The target was a DUF7455 domain-containing protein from Streptomyces.

Target sequence: MTTVLTPASPLTAADRCDRCGAQAYLRVVLISGGELLFCAHHGRKFEPELKKIAAEIQDETDRLNAVQATAADEEQH

Starting minibinder sequence: SEEERRLIDRAEFLALIVRALLREVRSRREFERRARRELGSYRRAAAISLNLVFNDPDSRIERELEKDSIAELRAVIEVHRRMIRIAQEAIAQ

Structure prediction before any mutation:
């Protein structure tokens, strides 16, 4: 099987949450093919549903500790 | 209400799944034609779902769903489940 598409490719600022367009920190690979990207907020919001259907989850939300240096940005998330 | 919020979240999540699957189908136009034909009996719910999937490019999904009754949200959820099945069939051949 060569269908694993997450060979340690980190998410960047170009990767946008499929729900709100903010920077994505979570990538969810679906069993049926395709993927969803979420910011940390929406990743937590949809977690019950994600656990039911994801084939793989690439979770980079730990990177938010480094990003939270700007207090104003936290108002949005 | 709590039930209404759960239904909005589920409808929204399923719409995102449809969008993700549509990235993998060979013909989005053929999917849309099939969905319109097979889901037309849902009338308003099908129109809402097709708009959310094809025409709502950002964070407006929740705002559109908040306008709907619980009964309509349940219909939208069912439409999304059927769209997922149609898309999965199209991907699998």
């Amino acid at each position: 099987m060569t269908t694993v598409l997450t060979p340690a490719s980190p998410l960047t600022a170009a990767d946008r949450c499929d729900r709100c367009g903010a920077q994505a920190y979570l990538r969810v690979v679906l069993i049926s093919g395709g993927e969803l990207l979420f910011c940390a907020h929406h990743g937590r919001k949809f977690e019950p549903e994600l656990k039911k259907i994801a084939a793989e989850i690439q979770d980079e939300t730990d990177r938010l500790n480094a990003v939270q240096a700007t207090a104003a940005d936290e108002e949005q998330h | 209400s709590e039930e209404e919020r759960r239904l909005i979240d589920r409808a929204e999540f399923l719409a995102l799944i449809v969008r993700a699957l549509l990235r993998e189908v060979r013909s989005r136009r053929e999917f849309e034609r099939r969905a319109r034909r097979e889901l037309g009996s849902y009338r308003r719910a099908a129109a809402i779902s097709l708009n959310l999937v094809f025409n709502d490019p950002d964070s407006r999904i929740e705002r559109e769903l908040e306008k709907d009754s619980i009964a309509e949200l349940r219909a939208v959820i069912e439409v999304h489940r059927r769209m997922i099945r149609i898309a999965q069939e199209a991907i699998a051949q």

All structures and effects on binding described here were computed, and none was measured experimentally.

The first mutant, F13V in helix 1 of the binder, ranked higher than the starting design. Phenylalanine had rested against target residues F46, E49, L50 and I53, and valine retained all but I53. Binder D9 and R10 gained packing against target F46 and E49, respectively, while binder A20 left target L36 and binder R23 lost its hydrogen bond to the backbone of target E35. The smaller side chain may have let this part of the helix settle closer to the target. This mutant became the parent, the design on which further changes were made.

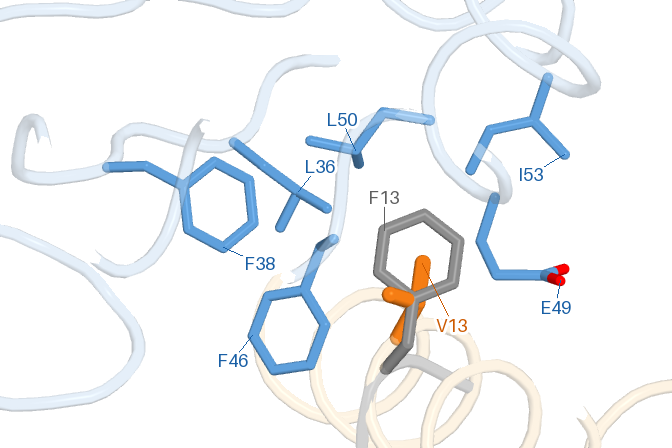
Binder change F13V, with the old side chain in gray, the new one in orange, and target residues including F46, E49, L50 and I53 in blue. Each close-up shows one of several predicted models, with close polar atoms joined by dashes; only those that persist from model to model count as bonds in the text.

E12K was predicted to destabilize the complex severely. Binder E12, in helix 1, had formed salt bridges with target R19 and K45 and lain against target F46, whereas the lysine mutant could not be placed reliably on the target. Reversing the charge beside these basic residues probably turned attraction into repulsion. Glutamate was retained.

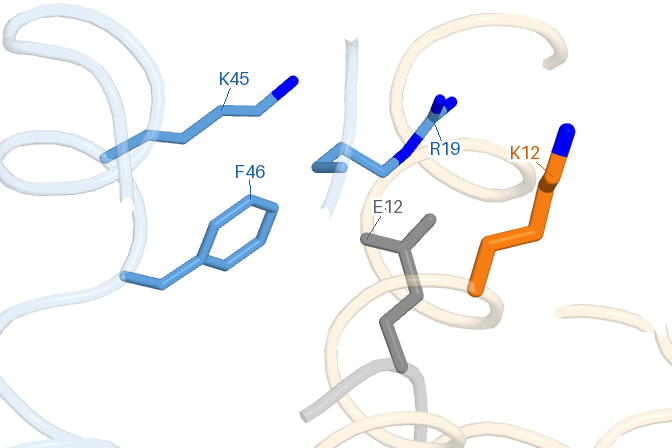
Binder change E12K beside target R19, K45 and F46.

One helical turn along, L16H scored below the parent. Leucine had packed against target L36 and F38, but histidine only grazed target D18, R19 and L36. Binder E12 lost its contact with target F46, and both it and binder E62 lost their salt bridges to target K45. New packing elsewhere, including binder A20 on target L36, apparently did not compensate for placing a polar ring on a hydrophobic patch.

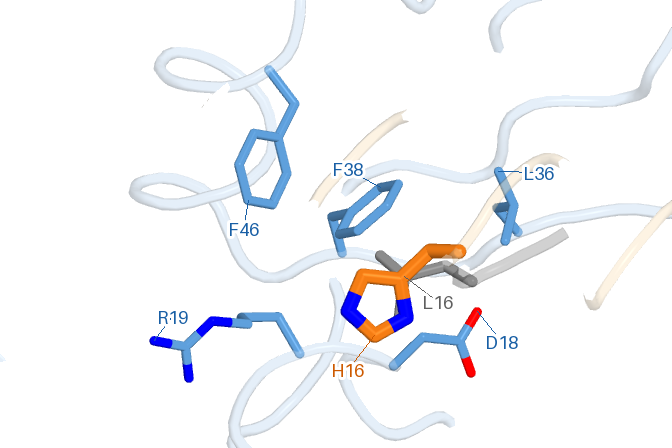
Binder change L16H with target D18, R19, L36, F38 and F46.

L16M, at the same position, came out about level with the parent. Methionine preserved the packing on target L36 and F38 and extended it to D18, R19 and F46, although the salt bridge between binder E12 and target K45 was lost. A flexible hydrophobic side chain thus seemed an adequate substitute, but its wider reach brought no advantage, and leucine stayed.

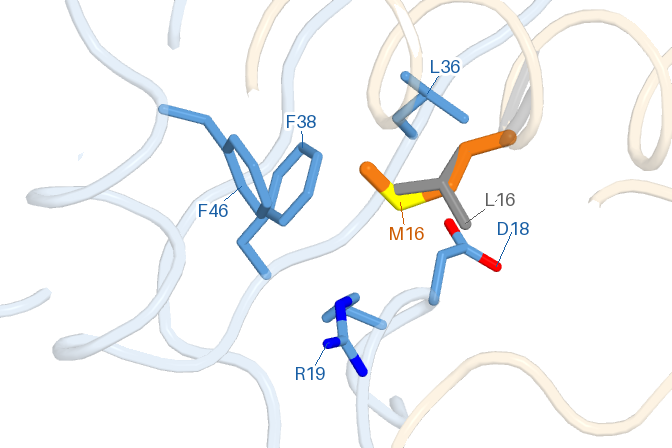
Binder change L16M among target D18, R19, L36, F38 and F46.

In helix 4, D58Q left the ranking essentially unchanged. Binder D58 had made a backbone hydrogen bond to target R19, while glutamine made only marginal contact with target R19 and C20. The salt bridge from binder E62 to target K45 also disappeared, suggesting that neither interaction was decisive. The change was not kept.

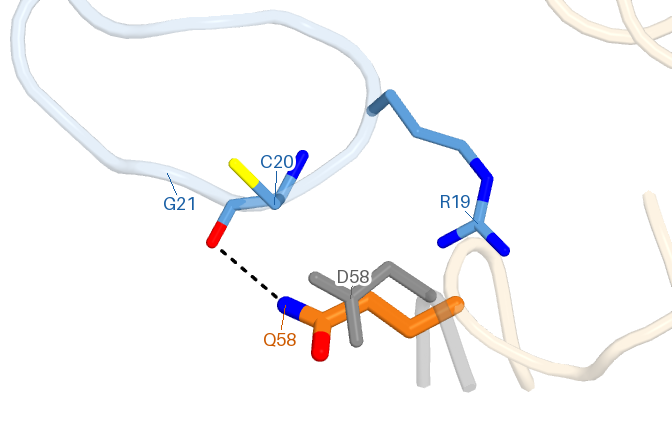
Binder change D58Q near target R19, C20 and G21.

The helix 1 mutant R23P scored about the same as the parent. Arginine had formed a salt bridge with target D18, and proline had no persistent contact with the target. Since proline also lacks the amide hydrogen used in helical bonding, a penalty might have been expected. Its absence suggested that this position contributed little, though the parent kept its arginine.

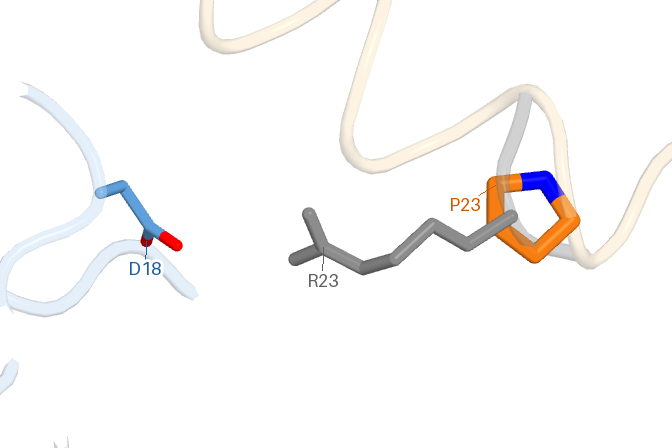
Binder change R23P and target D18.

With L16N, the design fell far behind in the prediction. Where leucine had covered target L36 and F38, the asparagine mutant yielded no dependable binding arrangement. Asparagine is close to leucine in size, but its amide is costly to bury without hydrogen-bonding partners. Together with the histidine and methionine mutants, this result implied that binder position 16 needed a hydrophobic side chain.

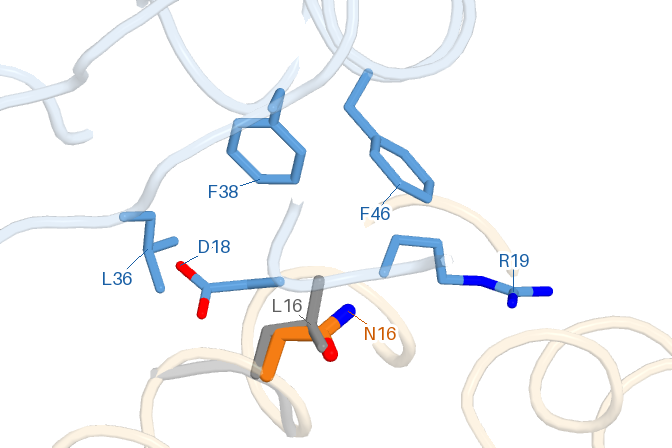
Binder change L16N, superimposed on the parent's pose, with target D18, R19, L36, F38 and F46.

E24Q, in helix 1, was predicted to stabilize the complex. Neither the parent's glutamate nor the new glutamine held a consistent contact with the target, so the contacts did not explain the gain. One possibility was that a neutral amide was easier to accommodate than a negative charge near the backbone of target G33 and G34. The mutant, now carrying F13V and E24Q, became the parent.

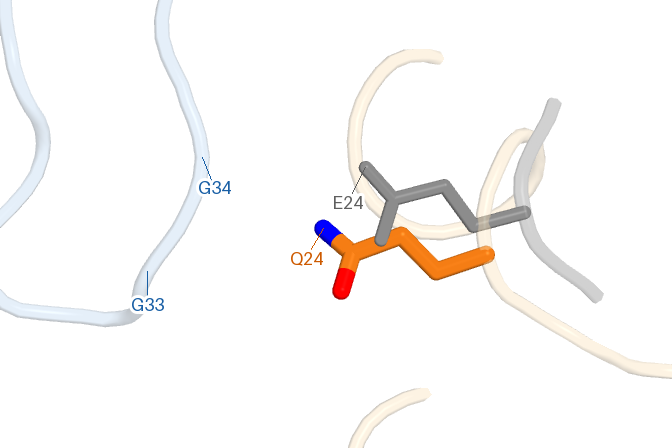
Binder change E24Q near target G33 and G34.

The loop change D56V ranked far lower than this parent and was discarded. Neither side chain engaged the target steadily, but contacts shifted elsewhere. Binder I17 and A20 gained packing on target L36, binder E62 paired with target R19, and binder D58 lost its backbone hydrogen bond to that arginine. These shifts did not readily account for so large a loss. Aspartate often stabilizes turns and helix starts, so valine may have disturbed the binder's own structure ahead of helix 4.

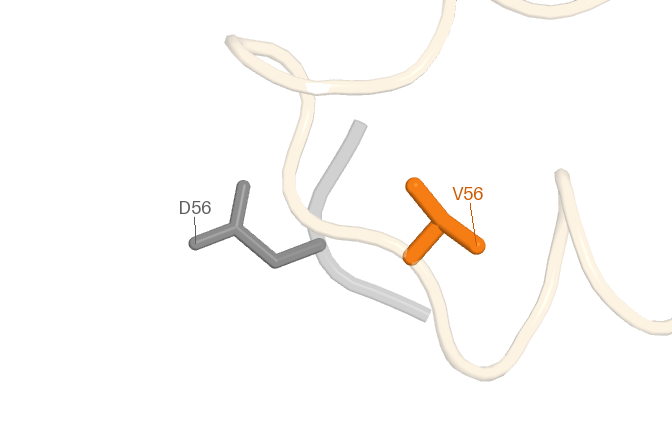
Binder change D56V, with the parent superimposed on the mutant's pose and no target residue near enough to show.

R10K, in helix 1, scored on a par with the parent and was not adopted. Lysine kept the packing against target E49 but lost arginine's salt bridge to it, along with the close approach to the like-charged target K52. The lost attraction and the relieved repulsion may have offset each other. Target R19 meanwhile exchanged its hydrogen bond with binder D58 for a salt bridge with binder E62.

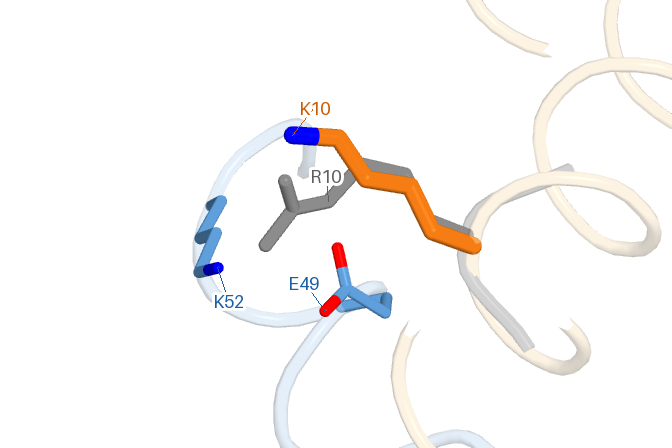
Binder change R10K beside target E49 and K52.

D68R, in a binder loop, came out behind the parent. The position had no regular contact with the target before or after, and the only new interaction was a salt bridge between binder E62 and target R19, which left the decline unexplained. The charge reversal might have affected the loop or the binder's overall electrostatics. Aspartate remained in place.

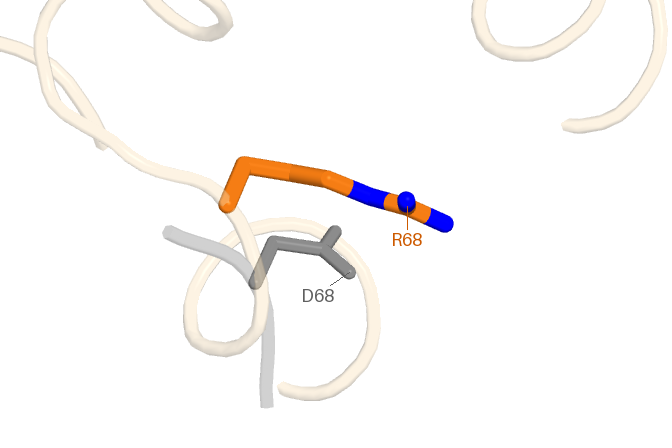
Binder change D68R, with no target residue within drawing range.

Back in helix 1, I17L was predicted to leave the stability of the complex about unchanged. Leucine lay against target L30 and I53 as isoleucine had, while binder L21 gained contact with target S32 and binder D58 lost its hydrogen bond to target R19. The two isomers appeared interchangeable here, and the parent stood.

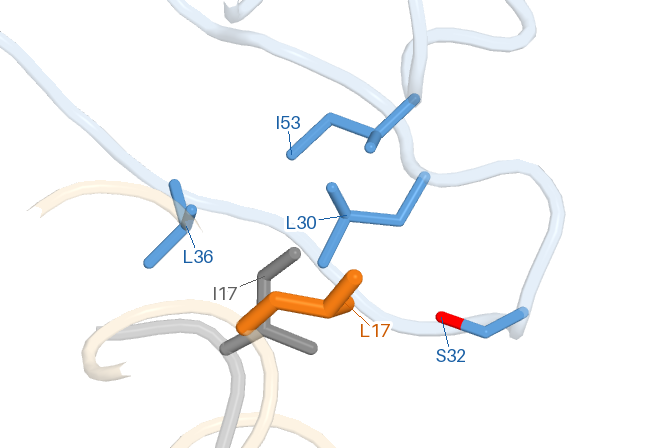
Binder change I17L with target L30, S32, L36 and I53.

I17E, at the same site, ranked far higher than the parent. Glutamate gave up target I53 but still packed on target L30 and added a hydrogen bond to target S32. Further along the helix, binder A20 met target L36, binder L21 met target S32, and binder Q24 hydrogen-bonded to the backbone of target G33. At the other end, binder V13 left target L50, and binder R5 no longer lay close to the like-charged target K45.

Glutamate probably suited this site because its methylene groups could cover a hydrophobic neighbor while its carboxylate accepted a hydrogen bond, which neither isoleucine nor leucine could do. That bond may have drawn the helix toward the target's strands. I17E joined F13V and E24Q in the parent.

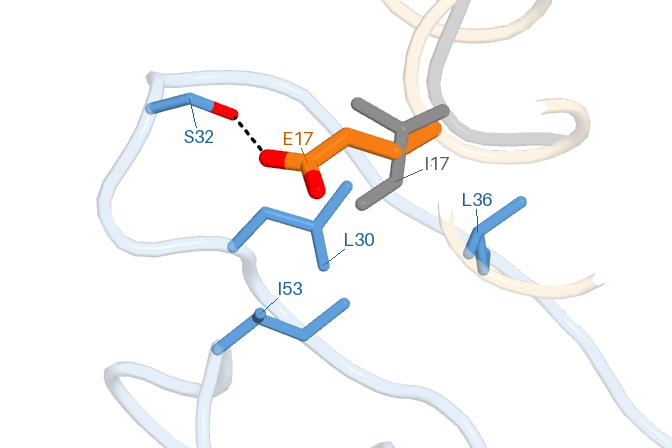
Binder change I17E among target L30, S32, L36 and I53.

In helix 4, D58P scored above the updated parent. Aspartate by then only brushed target R19 and C20, whereas proline packed against R19. The gain came although binder D9 lost its salt bridge to target K45 and binder R5 again approached that lysine. Because glutamine had made no difference here in an earlier parent, removal of the charge seemed an insufficient explanation. More plausibly, the rigid ring offered a packing surface and steadied the beginning of the helix. D58P was carried forward.

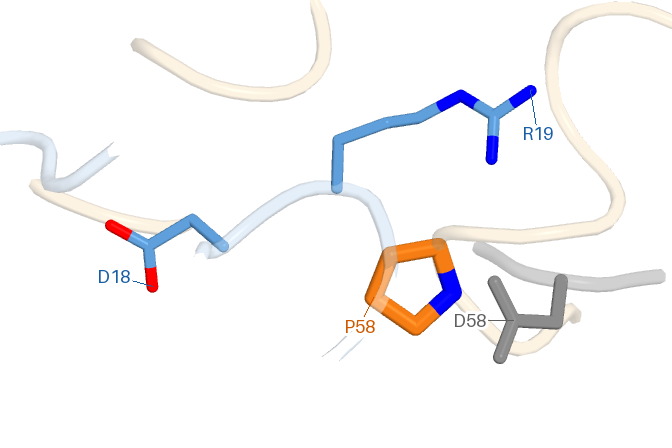
Binder change D58P near target D18 and R19, with the parent superimposed on the mutant's pose.

A75E, in helix 5, ranked alongside the parent and was not retained. Neither alanine nor glutamate made lasting contact with the target, consistent with a position outside the interface that could accept a charge.

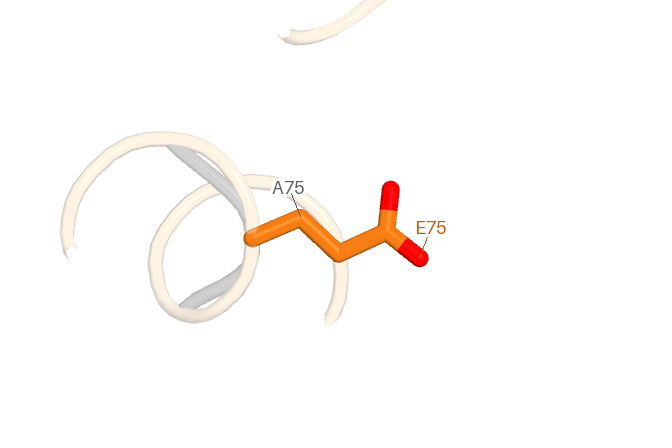
Binder change A75E, with no target residue close enough to appear.

The helix 1 change L21V came out roughly even with the parent. Leucine had touched target S32 and G33, and the shorter valine reached only S32, while binder E17 gained packing on target I53. The contact with target G33 therefore seemed dispensable or compensated. Leucine was kept.

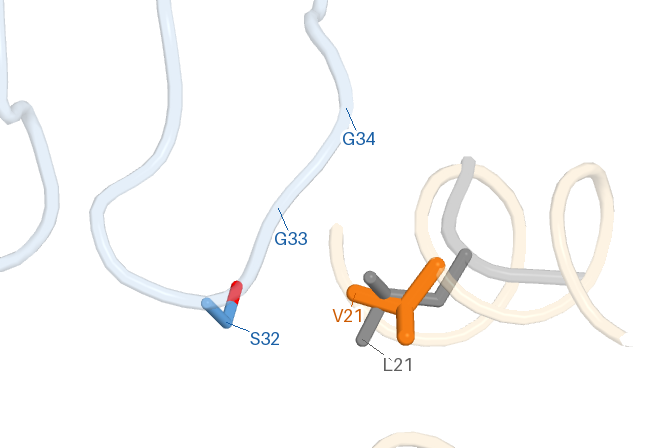
Binder change L21V beside target S32, G33 and G34.

Q24D made no appreciable difference to the ranking and was set aside. Glutamine had hydrogen-bonded to the backbone of target G33, which aspartate scarcely reached, so that bond appeared to add little. The result also argued against a general penalty for negative charge at binder position 24. The earlier benefit of E24Q may instead have depended on side-chain length or on the parent in which it was made.

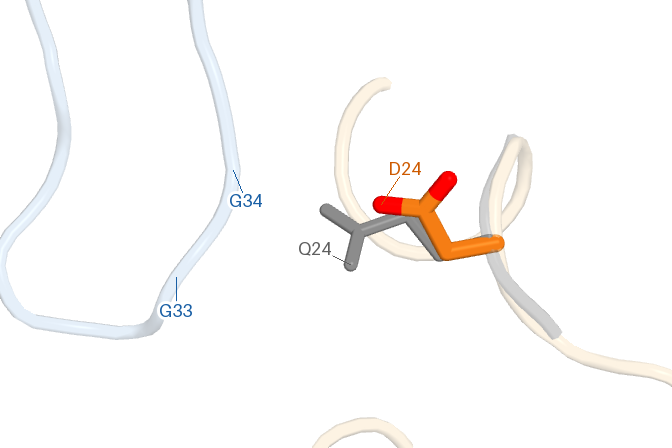
Binder change Q24D near target G33 and G34.

L21I scored about level with the parent and was not taken up. Like valine, isoleucine kept target S32 and lost target G33, and binder E17 again picked up target I53. Binder R5 also moved away from target K45. Binder position 21 thus seemed indifferent to branching among the aliphatic residues tried.

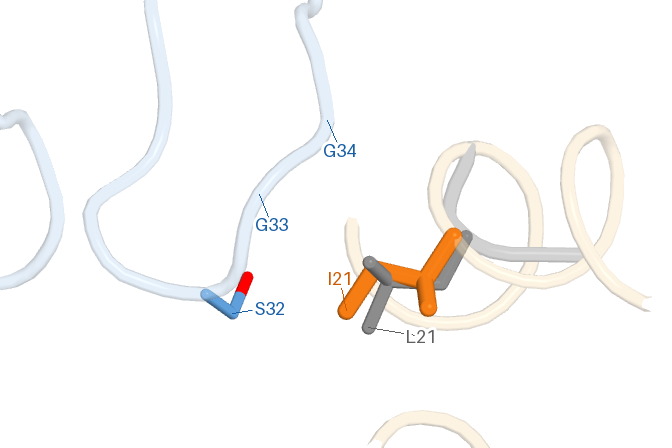
Binder change L21I with target S32, G33 and G34.

The best design overall combined F13V, I17E, E24Q and D58P. It ranked far higher than the starting design, and its interface was predicted with confidence.

Final minibinder sequence: SEEERRLIDRAEVLALEVRALLRQVRSRREFERRARRELGSYRRAAAISLNLVFNDPPSRIERELEKDSIAELRAVIEVHRRMIRIAQEAIAQ

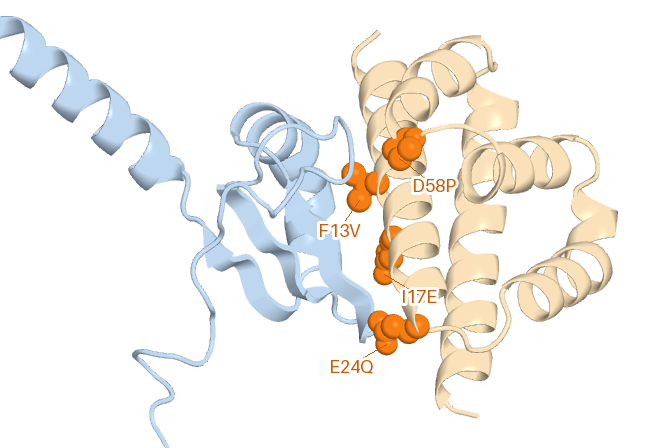
The whole final complex, with the target in pale blue, the binder in pale orange and the side chains that differ from the start as orange spheres.

Taken together, the predictions favored a binder whose first helix matched the target's charged, hydrophobic and polar patches in turn. Binder positions 12 and 16 appeared to anchor the interface, with glutamate at 12 facing target R19 and K45, and leucine or methionine at 16 covering target L36 and F38. At binder position 13, compact valine was preferred to phenylalanine against target F46 and E49. The largest gain came at binder position 17, from a glutamate that combined packing on target L30 with a hydrogen bond to target S32. Proline at binder position 58 added support against target R19, and glutamine was preferred to glutamate at binder position 24, although aspartate later served about as well. Binder positions 10, 21, 23 and 75 tolerated the substitutions tried, even where a salt bridge was lost.

The predictions disfavored a positive charge at binder position 12 and polar side chains at binder position 16. They also argued against replacing the binder's loop aspartates, D56 with valine or D68 with arginine, even though neither made steady contact with the target.